# A nanobody against elongation factor P, substitution by substitution

The nanobody covers a stretch of β-strands and adjoining loops on elongation factor P from Alphaproteobacteria. It is a mixed surface, with an acidic patch, several arginines and some exposed hydrophobic side chains.

The target sequence, possibly a single domain: MALLDQGEYICALPGDASGSAWLEQDARDFTIIGGSSYRSGNSAGTYLMEGKQVTFTRGPMRGMKFMRLGSGILQEVGNDGKLGRLRCHRSGPVRN

The starting nanobody: EVQLVESGGGLVQAGGSLRLSCVASGITLSKSTMAWYRQPPGNERDWVATIRGERLNYADSVKGRFTVSRDNAKNTLYLQMNSLEPEDTATYYCWDFNRNIWGQGTLVTVSS

Modelled complex:
């Protein structure tokens, strides 16, 4: 079982089709911790990584899927039809 | 056109220092979350540091040795690297998180 790089992650959605800046989504911040676990706000959950595919399996991000593009870089796999998809990256160390 | 251009890389002996620059055009750097990543030879890109508003964060491996700063008048992001070690050898990339734009990278080689 592969594990994501531990740390704080911040996320953004793409801007409009004209190439506007990606819009940060502070409510989507999360922290990857040991043992295939994560925290988001005051809640916790788990994820599974198989190869480069990441699925959040419990907790506030349950059902979200990402592709790991590099150390600390995740791109959401669109599965809800929204314009633009989340991109998240490691932005800090693990904190309480 | 939005571009990020890194410079300042080169060959340096262990214990030495370098300052990398990332000059942005077509954007206002101070309104973006910016990061430095590095890619050691034969490895994937790895996070080095992030500046988000006034919040600075560093990877444990560089904390205390590297400092990120920004010069808004020059629209330039800096990475001051001190006490360099051979394991810091990599191509260093500047990244605009908000636009998902990478620079072309600047190579840093630290010899023992």
């Amino acid at each position: 079982m592969a594990l994501l790089d531990q740390g704080e992650y911040i996320c953004a959605l793409p801007g409009d089709a004209s190439g506007s800046a990606w819009l940060e989504q502070d409510a989507r911040d999360f922290t990857i911790i040991g043992g295939s676990s994560y925290r988001s706000g005051n809640s916790a959950g788990t994820y599974l990584m198989e190869g480069k595919q990441v699925t959040f399996t419990r907790g506030p991000m349950r059902g979200m899927k990402f592709m790991r593009l590099g150390s600390g870089i995740l791109q959401e796999v669109g599965n809800d039809g929204k314009l633009g998809r989340l991109r998240c990256h490691r932005s800090g160390p693990v904190r309480n | 056109e939005v571009q990020l251009v890194e410079s300042g890389g080169g060959l340096v002996q262990a214990g030495g220092s370098l300052r990398l620059s990332c000059v942005a055009s077509g954007i206002t750097l101070s309104k973006s979350t910016m990061a430095w990543y590095r890619q050691p030879p034969g490895n994937e890109r790895d996070w080095v540091a992030t500046i988000r508003g006034e919040r600075l964060n560093y990877a444990d491996s560089v904390k205390g040795r590297f400092t990120v700063s920004r010069d808004n008048a020059k629209n330039t992001l800096y990475l001051q690297m001190n006490s360099l070690e051979p394991e810091d050898t990599a191509t260093y990339y500047c990244w605009d998180f908000n636009r998902n734009i990478w620079g072309q990278g600047t190579l840093v080689t630290v010899s023992s």

Every structure and outcome here is computed rather than measured. Numbering runs sequentially along each chain, without an antibody scheme.

At the start, the binder's CDR2 reaches the target's acidic Glu24, Asp26 and Asp29. CDR3 lies against target Trp22, Arg87 and His89, while the framework covers target Ser71, Ile73 and Arg90 to Gly92.

## Asn57→Asp

Asn57, in the binder's CDR2, rests against target Gly92 and Pro93. In this model, Asn57→Asp appears to leave the binder better at binding the target. Aspartate keeps that packing and adds a salt bridge to target Arg95, which probably outweighs repulsion from nearby Glu8. This variant becomes the running best.

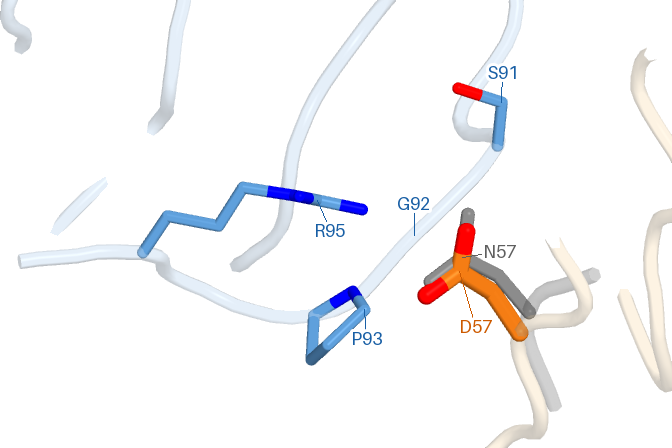
Asn57→Asp beside target Ser91, Gly92, Pro93 and Arg95, with the old side chain gray, the new one orange and target residues blue. Throughout, dashed lines are the polar contacts of just the one model drawn; the text goes by what most predictions agree on, which may be fewer bonds.

## Asn98→Arg

Asn98 in CDR3 pairs its backbone with that of target Trp22 and hydrogen-bonds to Glu24. The model's output for Asn98→Arg is essentially unaltered binding. The backbone pairing survives and the Glu24 bond goes, suggesting that this side chain contributes little. Asn98 stays.

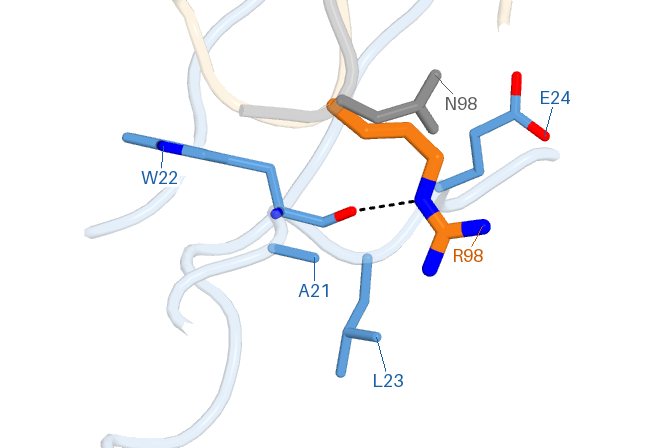
Asn98→Arg with target Ala21, Trp22, Leu23 and Glu24.

## Gly53→Arg

Gly53 in CDR2 has no lasting contact with the target. The Gly53→Arg variant's affinity is estimated to be higher than that of the running best. The arginine forms salt bridges with target Glu24 and Asp26, so the gain plausibly comes from bringing more positive charge to the acidic patch. Arg53 is carried forward.

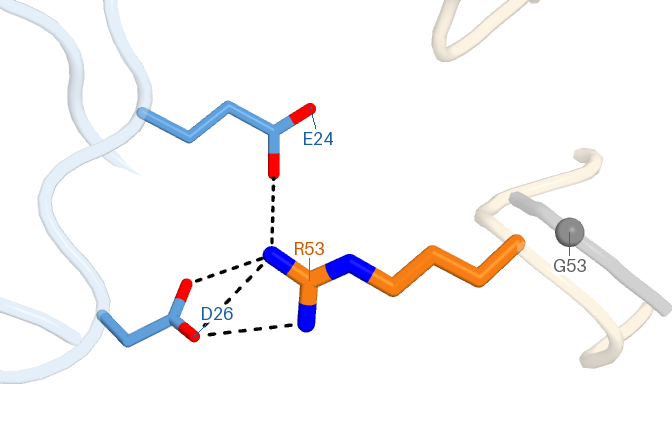
Gly53→Arg with target Glu24 and Asp26.

## Arg52→Val

Next door, binder Arg52 lies on target Ile10 and forms salt bridges with Glu24, Asp26 and Asp29. If Arg52→Val is tested, it should come out far behind the running best. The variant cannot be placed reliably on the target, presumably because valine has neither the reach nor the charge to engage the acids.

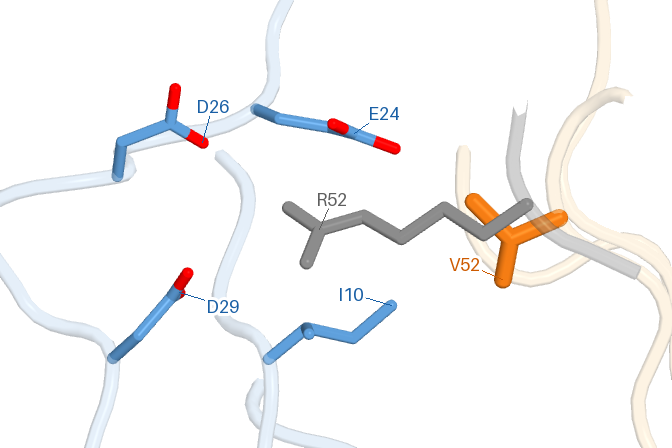
Arg52→Val with target Ile10, Glu24, Asp26 and Asp29.

## Asp57→Ile

Binder Asp57 sits against target Gly92 and Pro93 and pairs with Arg95. Owing to Asp57→Ile, the complex is predicted to weaken greatly. No dependable binding arrangement emerges. A branched hydrocarbon cannot replace the salt bridge and may fit this polar spot poorly, and Asp57 stays.

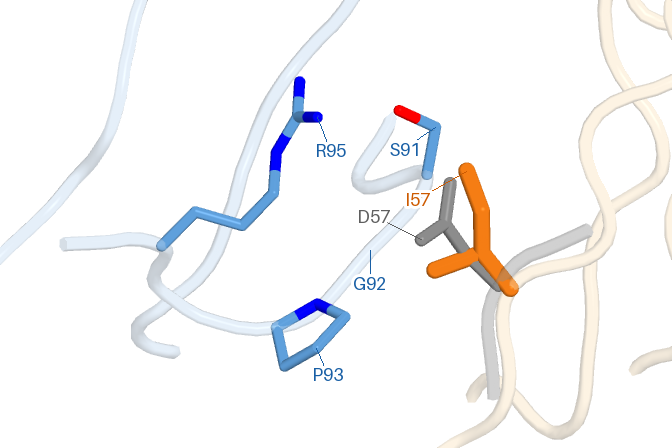
Asp57→Ile with target Ser91, Gly92, Pro93 and Arg95.

## Phe97→Thr

Phe97 in CDR3 nestles among target Ile10, Cys11, Ala12, Glu24, Arg87 and His89, with a backbone hydrogen bond to Arg87. In this model, Phe97→Thr appears to leave the binder worse at binding. Of those partners, threonine touches only His89, and it is probably too small to fill the ring's space.

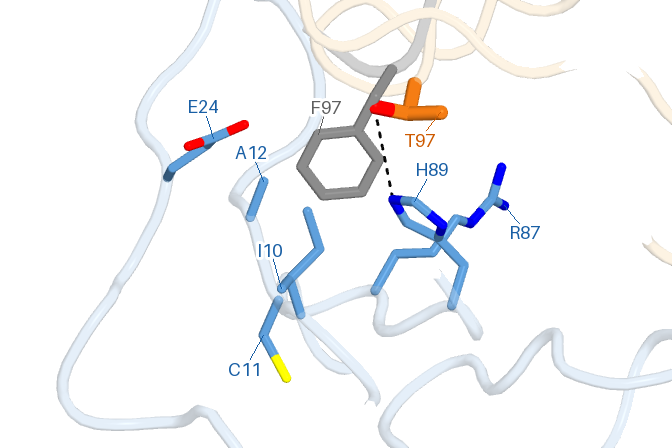
Phe97→Thr with target Ile10, Ala12, Arg87 and His89.

## Arg99→Lys

Arg99 in CDR3 only grazes target Ser20, Ala21 and Trp22. For Arg99→Lys, the model reports much the same binding. Lysine brushes the same loop just as lightly, as one might expect of a conservative change at the periphery, and is not adopted.

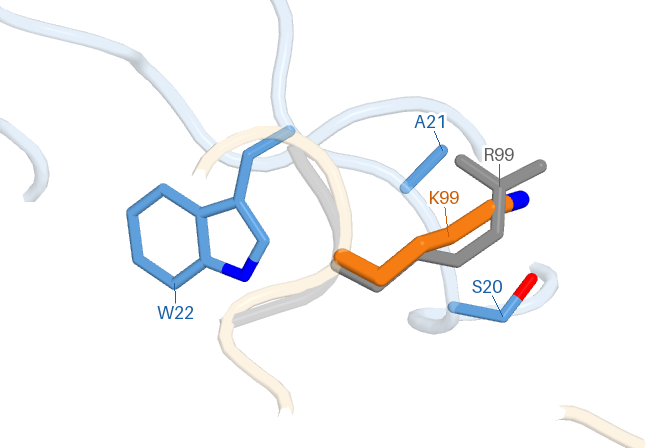
Arg99→Lys with target Ser20, Ala21 and Trp22.

## Asn100→Asp

Asn100 in CDR3 lies against target Trp22 and Arg87. The Asn100→Asp variant's affinity is estimated to be lower than that of the running best. Aspartate keeps both contacts and even adds a salt bridge to Arg87, so the contacts do not explain the loss. The cost of partly burying a charge is one possibility.

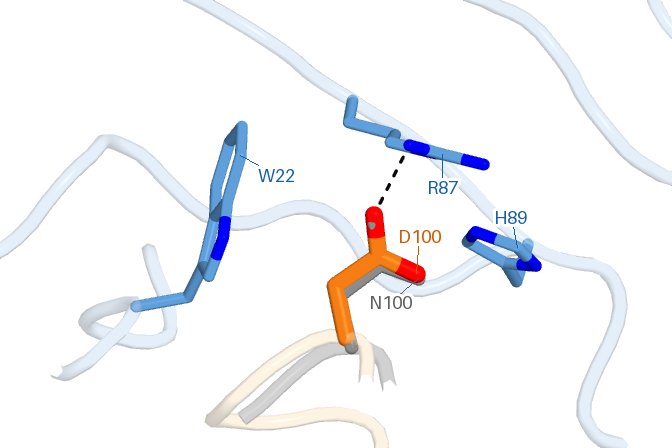
Asn100→Asp with target Trp22, Arg87 and His89.

## Arg52→Pro

Binder Arg52 still spans target Ile10 and the acidic patch. Put to the test, Arg52→Pro should fall far behind the running best. As with valine, the model finds no convincing placement. Loss of the long cationic side chain is the likely common cause, though proline may also distort the backbone.

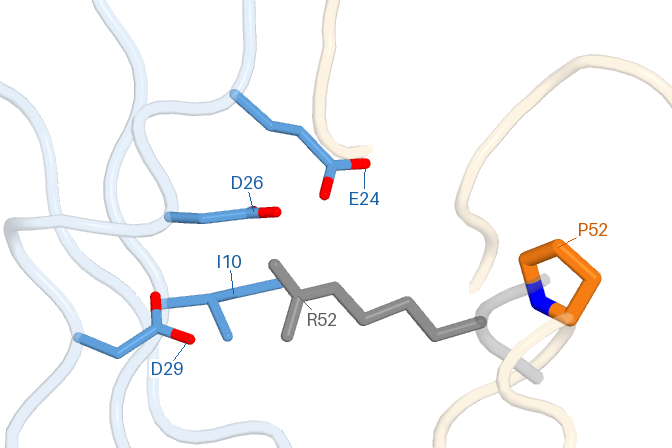
Arg52→Pro, laid onto the earlier design's pose, with target Ile10, Glu24, Asp26 and Asp29.

## Asp57→Ser

Here serine replaces binder Asp57, the partner of target Gly92, Pro93 and Arg95. With this substitution, the complex is expected to weaken greatly. Serine merely skims target Ser91 to Pro93, and binder Phe97 loses its packing against target Arg87. Since asparagine, isoleucine and serine all trail aspartate, the negative charge seems to matter.

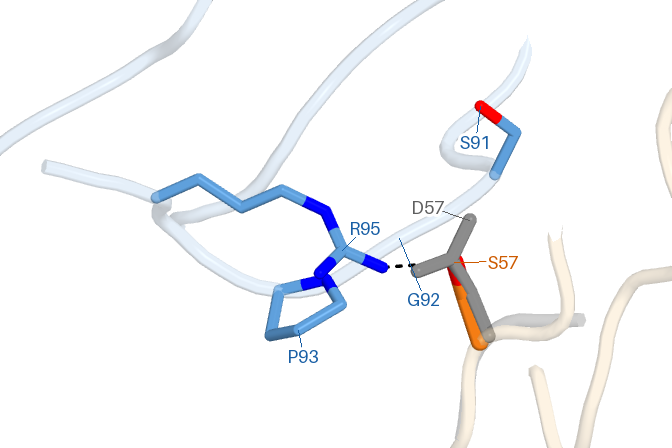
Asp57→Ser with target Ser91, Gly92, Pro93 and Arg95.

## Thr33→Ile

Thr33 in CDR1 hydrogen-bonds to target Glu24. In this model, Thr33→Ile appears to improve binding. Isoleucine gives up that bond to pack against target Trp22 and His89, and the whole binder shifts. Its Lys31 now meets target Gly19, its Tyr37 switches from the backbone of target Arg90 to that of Ser71, and its Thr50 picks up the Arg90 backbone.

Nonpolar contact with the rings probably helps, although its effect cannot be separated from the shift. Ile33 is carried forward.

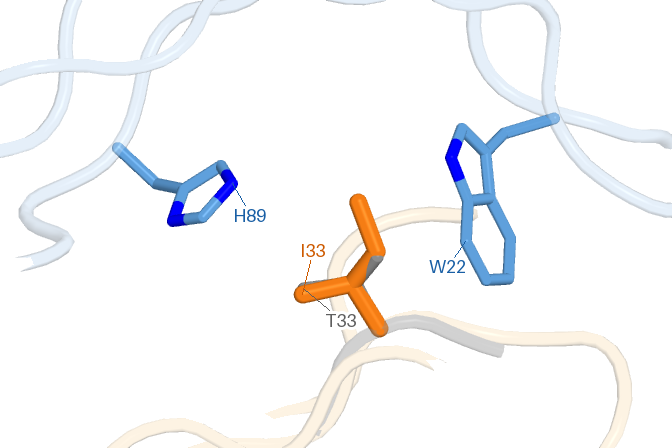
Thr33→Ile, with the old binder laid onto the new pose, beside target Trp22 and His89.

## Lys31→Leu

Lys31 in CDR1 now rests on target Gly19. The model's output for Lys31→Leu is about the same binding. Leucine makes the same contact, suggesting that charge is unimportant here. Lys31 stays.

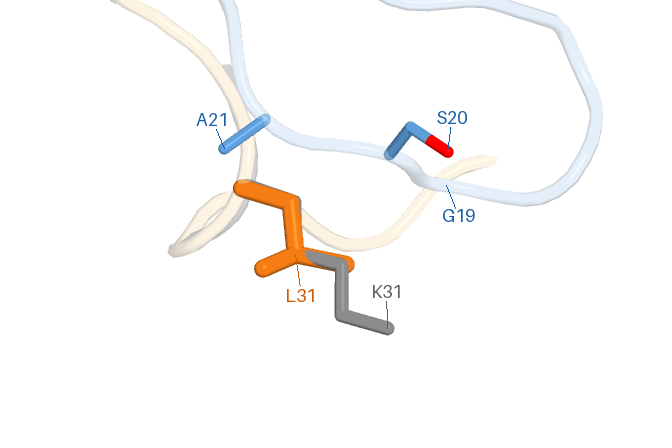
Lys31→Leu with target Gly19, Ser20 and Ala21.

## Phe97→Tyr

After the shift, binder Phe97 contacts target Ala12, Pro14, Arg87 and His89. The Phe97→Tyr variant's affinity is estimated to be far lower than that of the running best. Tyrosine hydrogen-bonds to the backbone of target Ala12, Arg87 and Cys88 but leaves Pro14, while binder Ile33 and Lys31 lose target His89 and Gly19, respectively. Accommodating the hydroxyl may cost more in packing than the new bonds return.

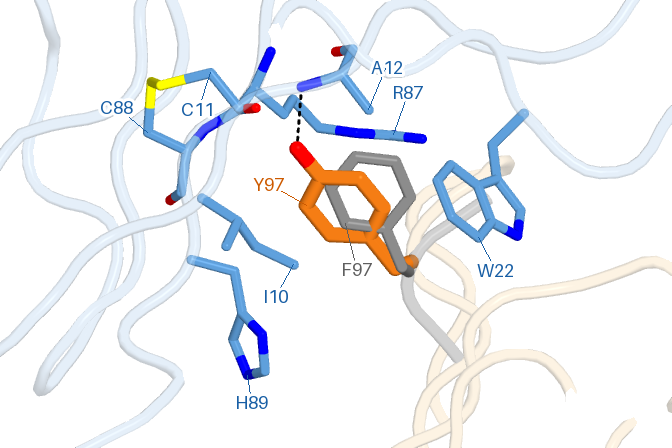
Phe97→Tyr with target Ala12, Arg87, Cys88 and His89.

## Asn100→His

Binder Asn100 now makes only glancing contact with target Leu69 and Arg87. If Asn100→His is tested, it should come out ahead of the running best. Histidine settles against target Leu69 and Ile73, its ring apparently covering hydrophobic surface that the smaller amide left open. His100 is carried forward.

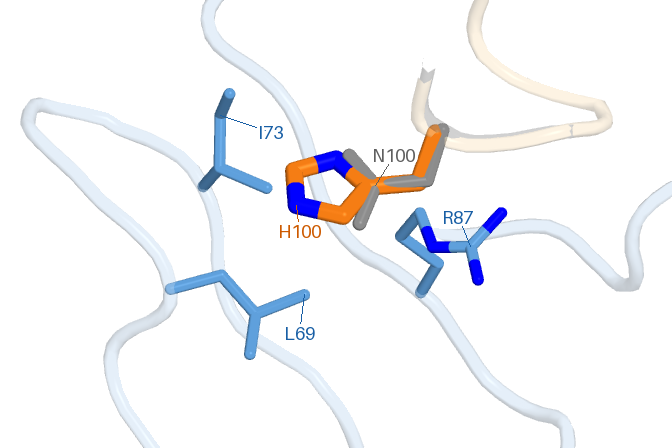
Asn100→His with target Leu69, Ile73 and Arg87.

## Arg52→Val alongside Ile33 and His100

In this background, binder Arg52 lies across target Ile10 and Trp22 and keeps its salt bridge to Glu24. Owing to Arg52→Val, the complex is predicted to weaken severely. Again there is no reliable placement, so the arginine seems to anchor the shifted arrangement too.

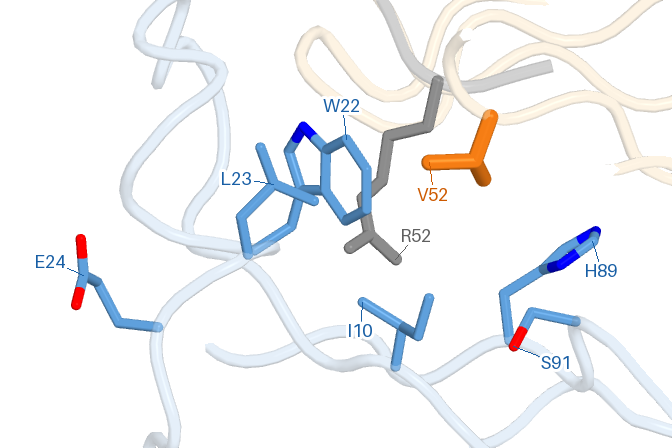
Arg52→Val with target Ile10, Trp22, Glu24 and His89.

## Phe97→Val

Binder Phe97 remains among target Ala12, Pro14, Arg87 and His89. In this model, Phe97→Val appears to leave the binder far worse at binding. Valine touches only target Ile10, and the backbone bond to Arg87 disappears. Hydrophobic character alone seems insufficient without the ring's size and shape.

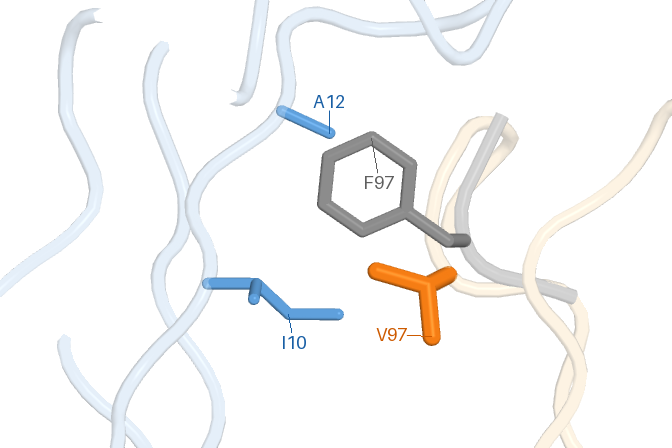
Phe97→Val, with the old binder laid onto the new pose, beside target Ile10 and Ala12.

## Arg99→Lys alongside Ile33 and His100

Binder Arg99 is now just within reach of target Ala17 and Arg87. For Arg99→Lys, the model returns essentially unaltered binding. Lysine leans on Ala17, but that small contact apparently adds little, and Arg99 stays.

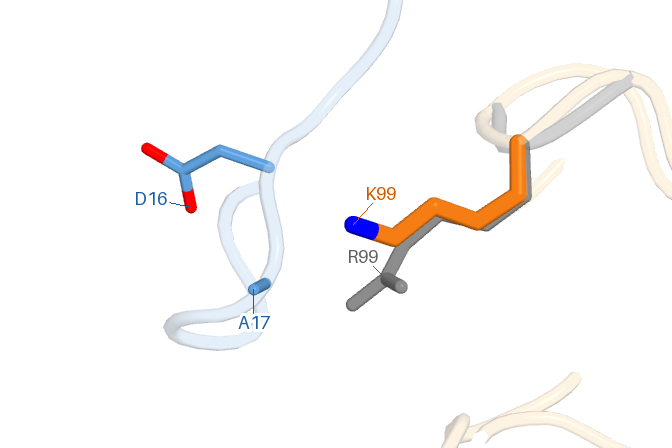
Arg99→Lys with target Asp16 and Ala17.

## Thr33→Ile, Gly53→Arg, Asn57→Asp and Asn100→His together

The best design overall carries these four substitutions: EVQLVESGGGLVQAGGSLRLSCVASGITLSKSIMAWYRQPPGNERDWVATIRRERLDYADSVKGRFTVSRDNAKNTLYLQMNSLEPEDTATYYCWDFNRHIWGQGTLVTVSS

It is predicted to bind far better than the starting nanobody, and its interface is modelled with confidence.

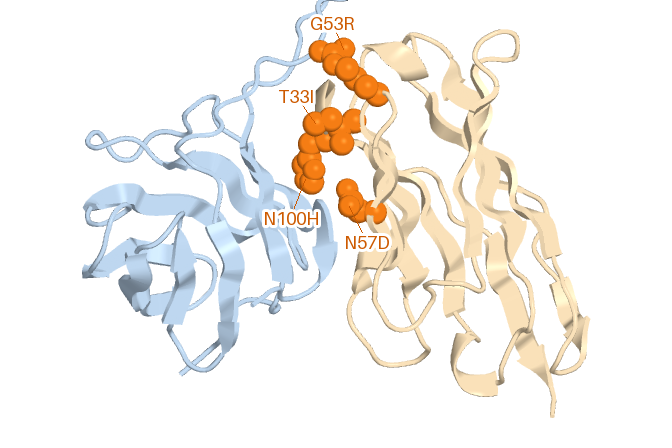
The final complex, with the target pale blue, the binder pale orange and the side chains that differ from the start as orange spheres.

## What this target wants

The predictions favor a binder anchored by Arg52 and Phe97. Position 52 wants a long cation that lies over target Ile10 and reaches Glu24. Position 97 wants a plain aromatic ring among target Ala12, Pro14, Arg87 and His89. Around them, the model prefers nonpolar bulk at 33, against target Trp22 and His89, and histidine at 100, against target Leu69 and Ile73.

Binder Arg53 and Asp57 are also favored, with a caveat. Both arrive with salt bridges, yet in the final model they simply pack against target Trp22 and Ser91, respectively. Binder Tyr37, Trp47, Trp95 and Trp102 supply further aromatic contact, though none is varied, and positions 31, 98 and 99 tolerate the substitutions tried.

The predictions argue against valine or proline at 52, neutral replacements for Asp57, and shrinking Phe97. They also warn against trusting a new polar contact on sight: Tyr97 gains hydrogen bonds and Asp100 a salt bridge, yet both are expected to bind worse.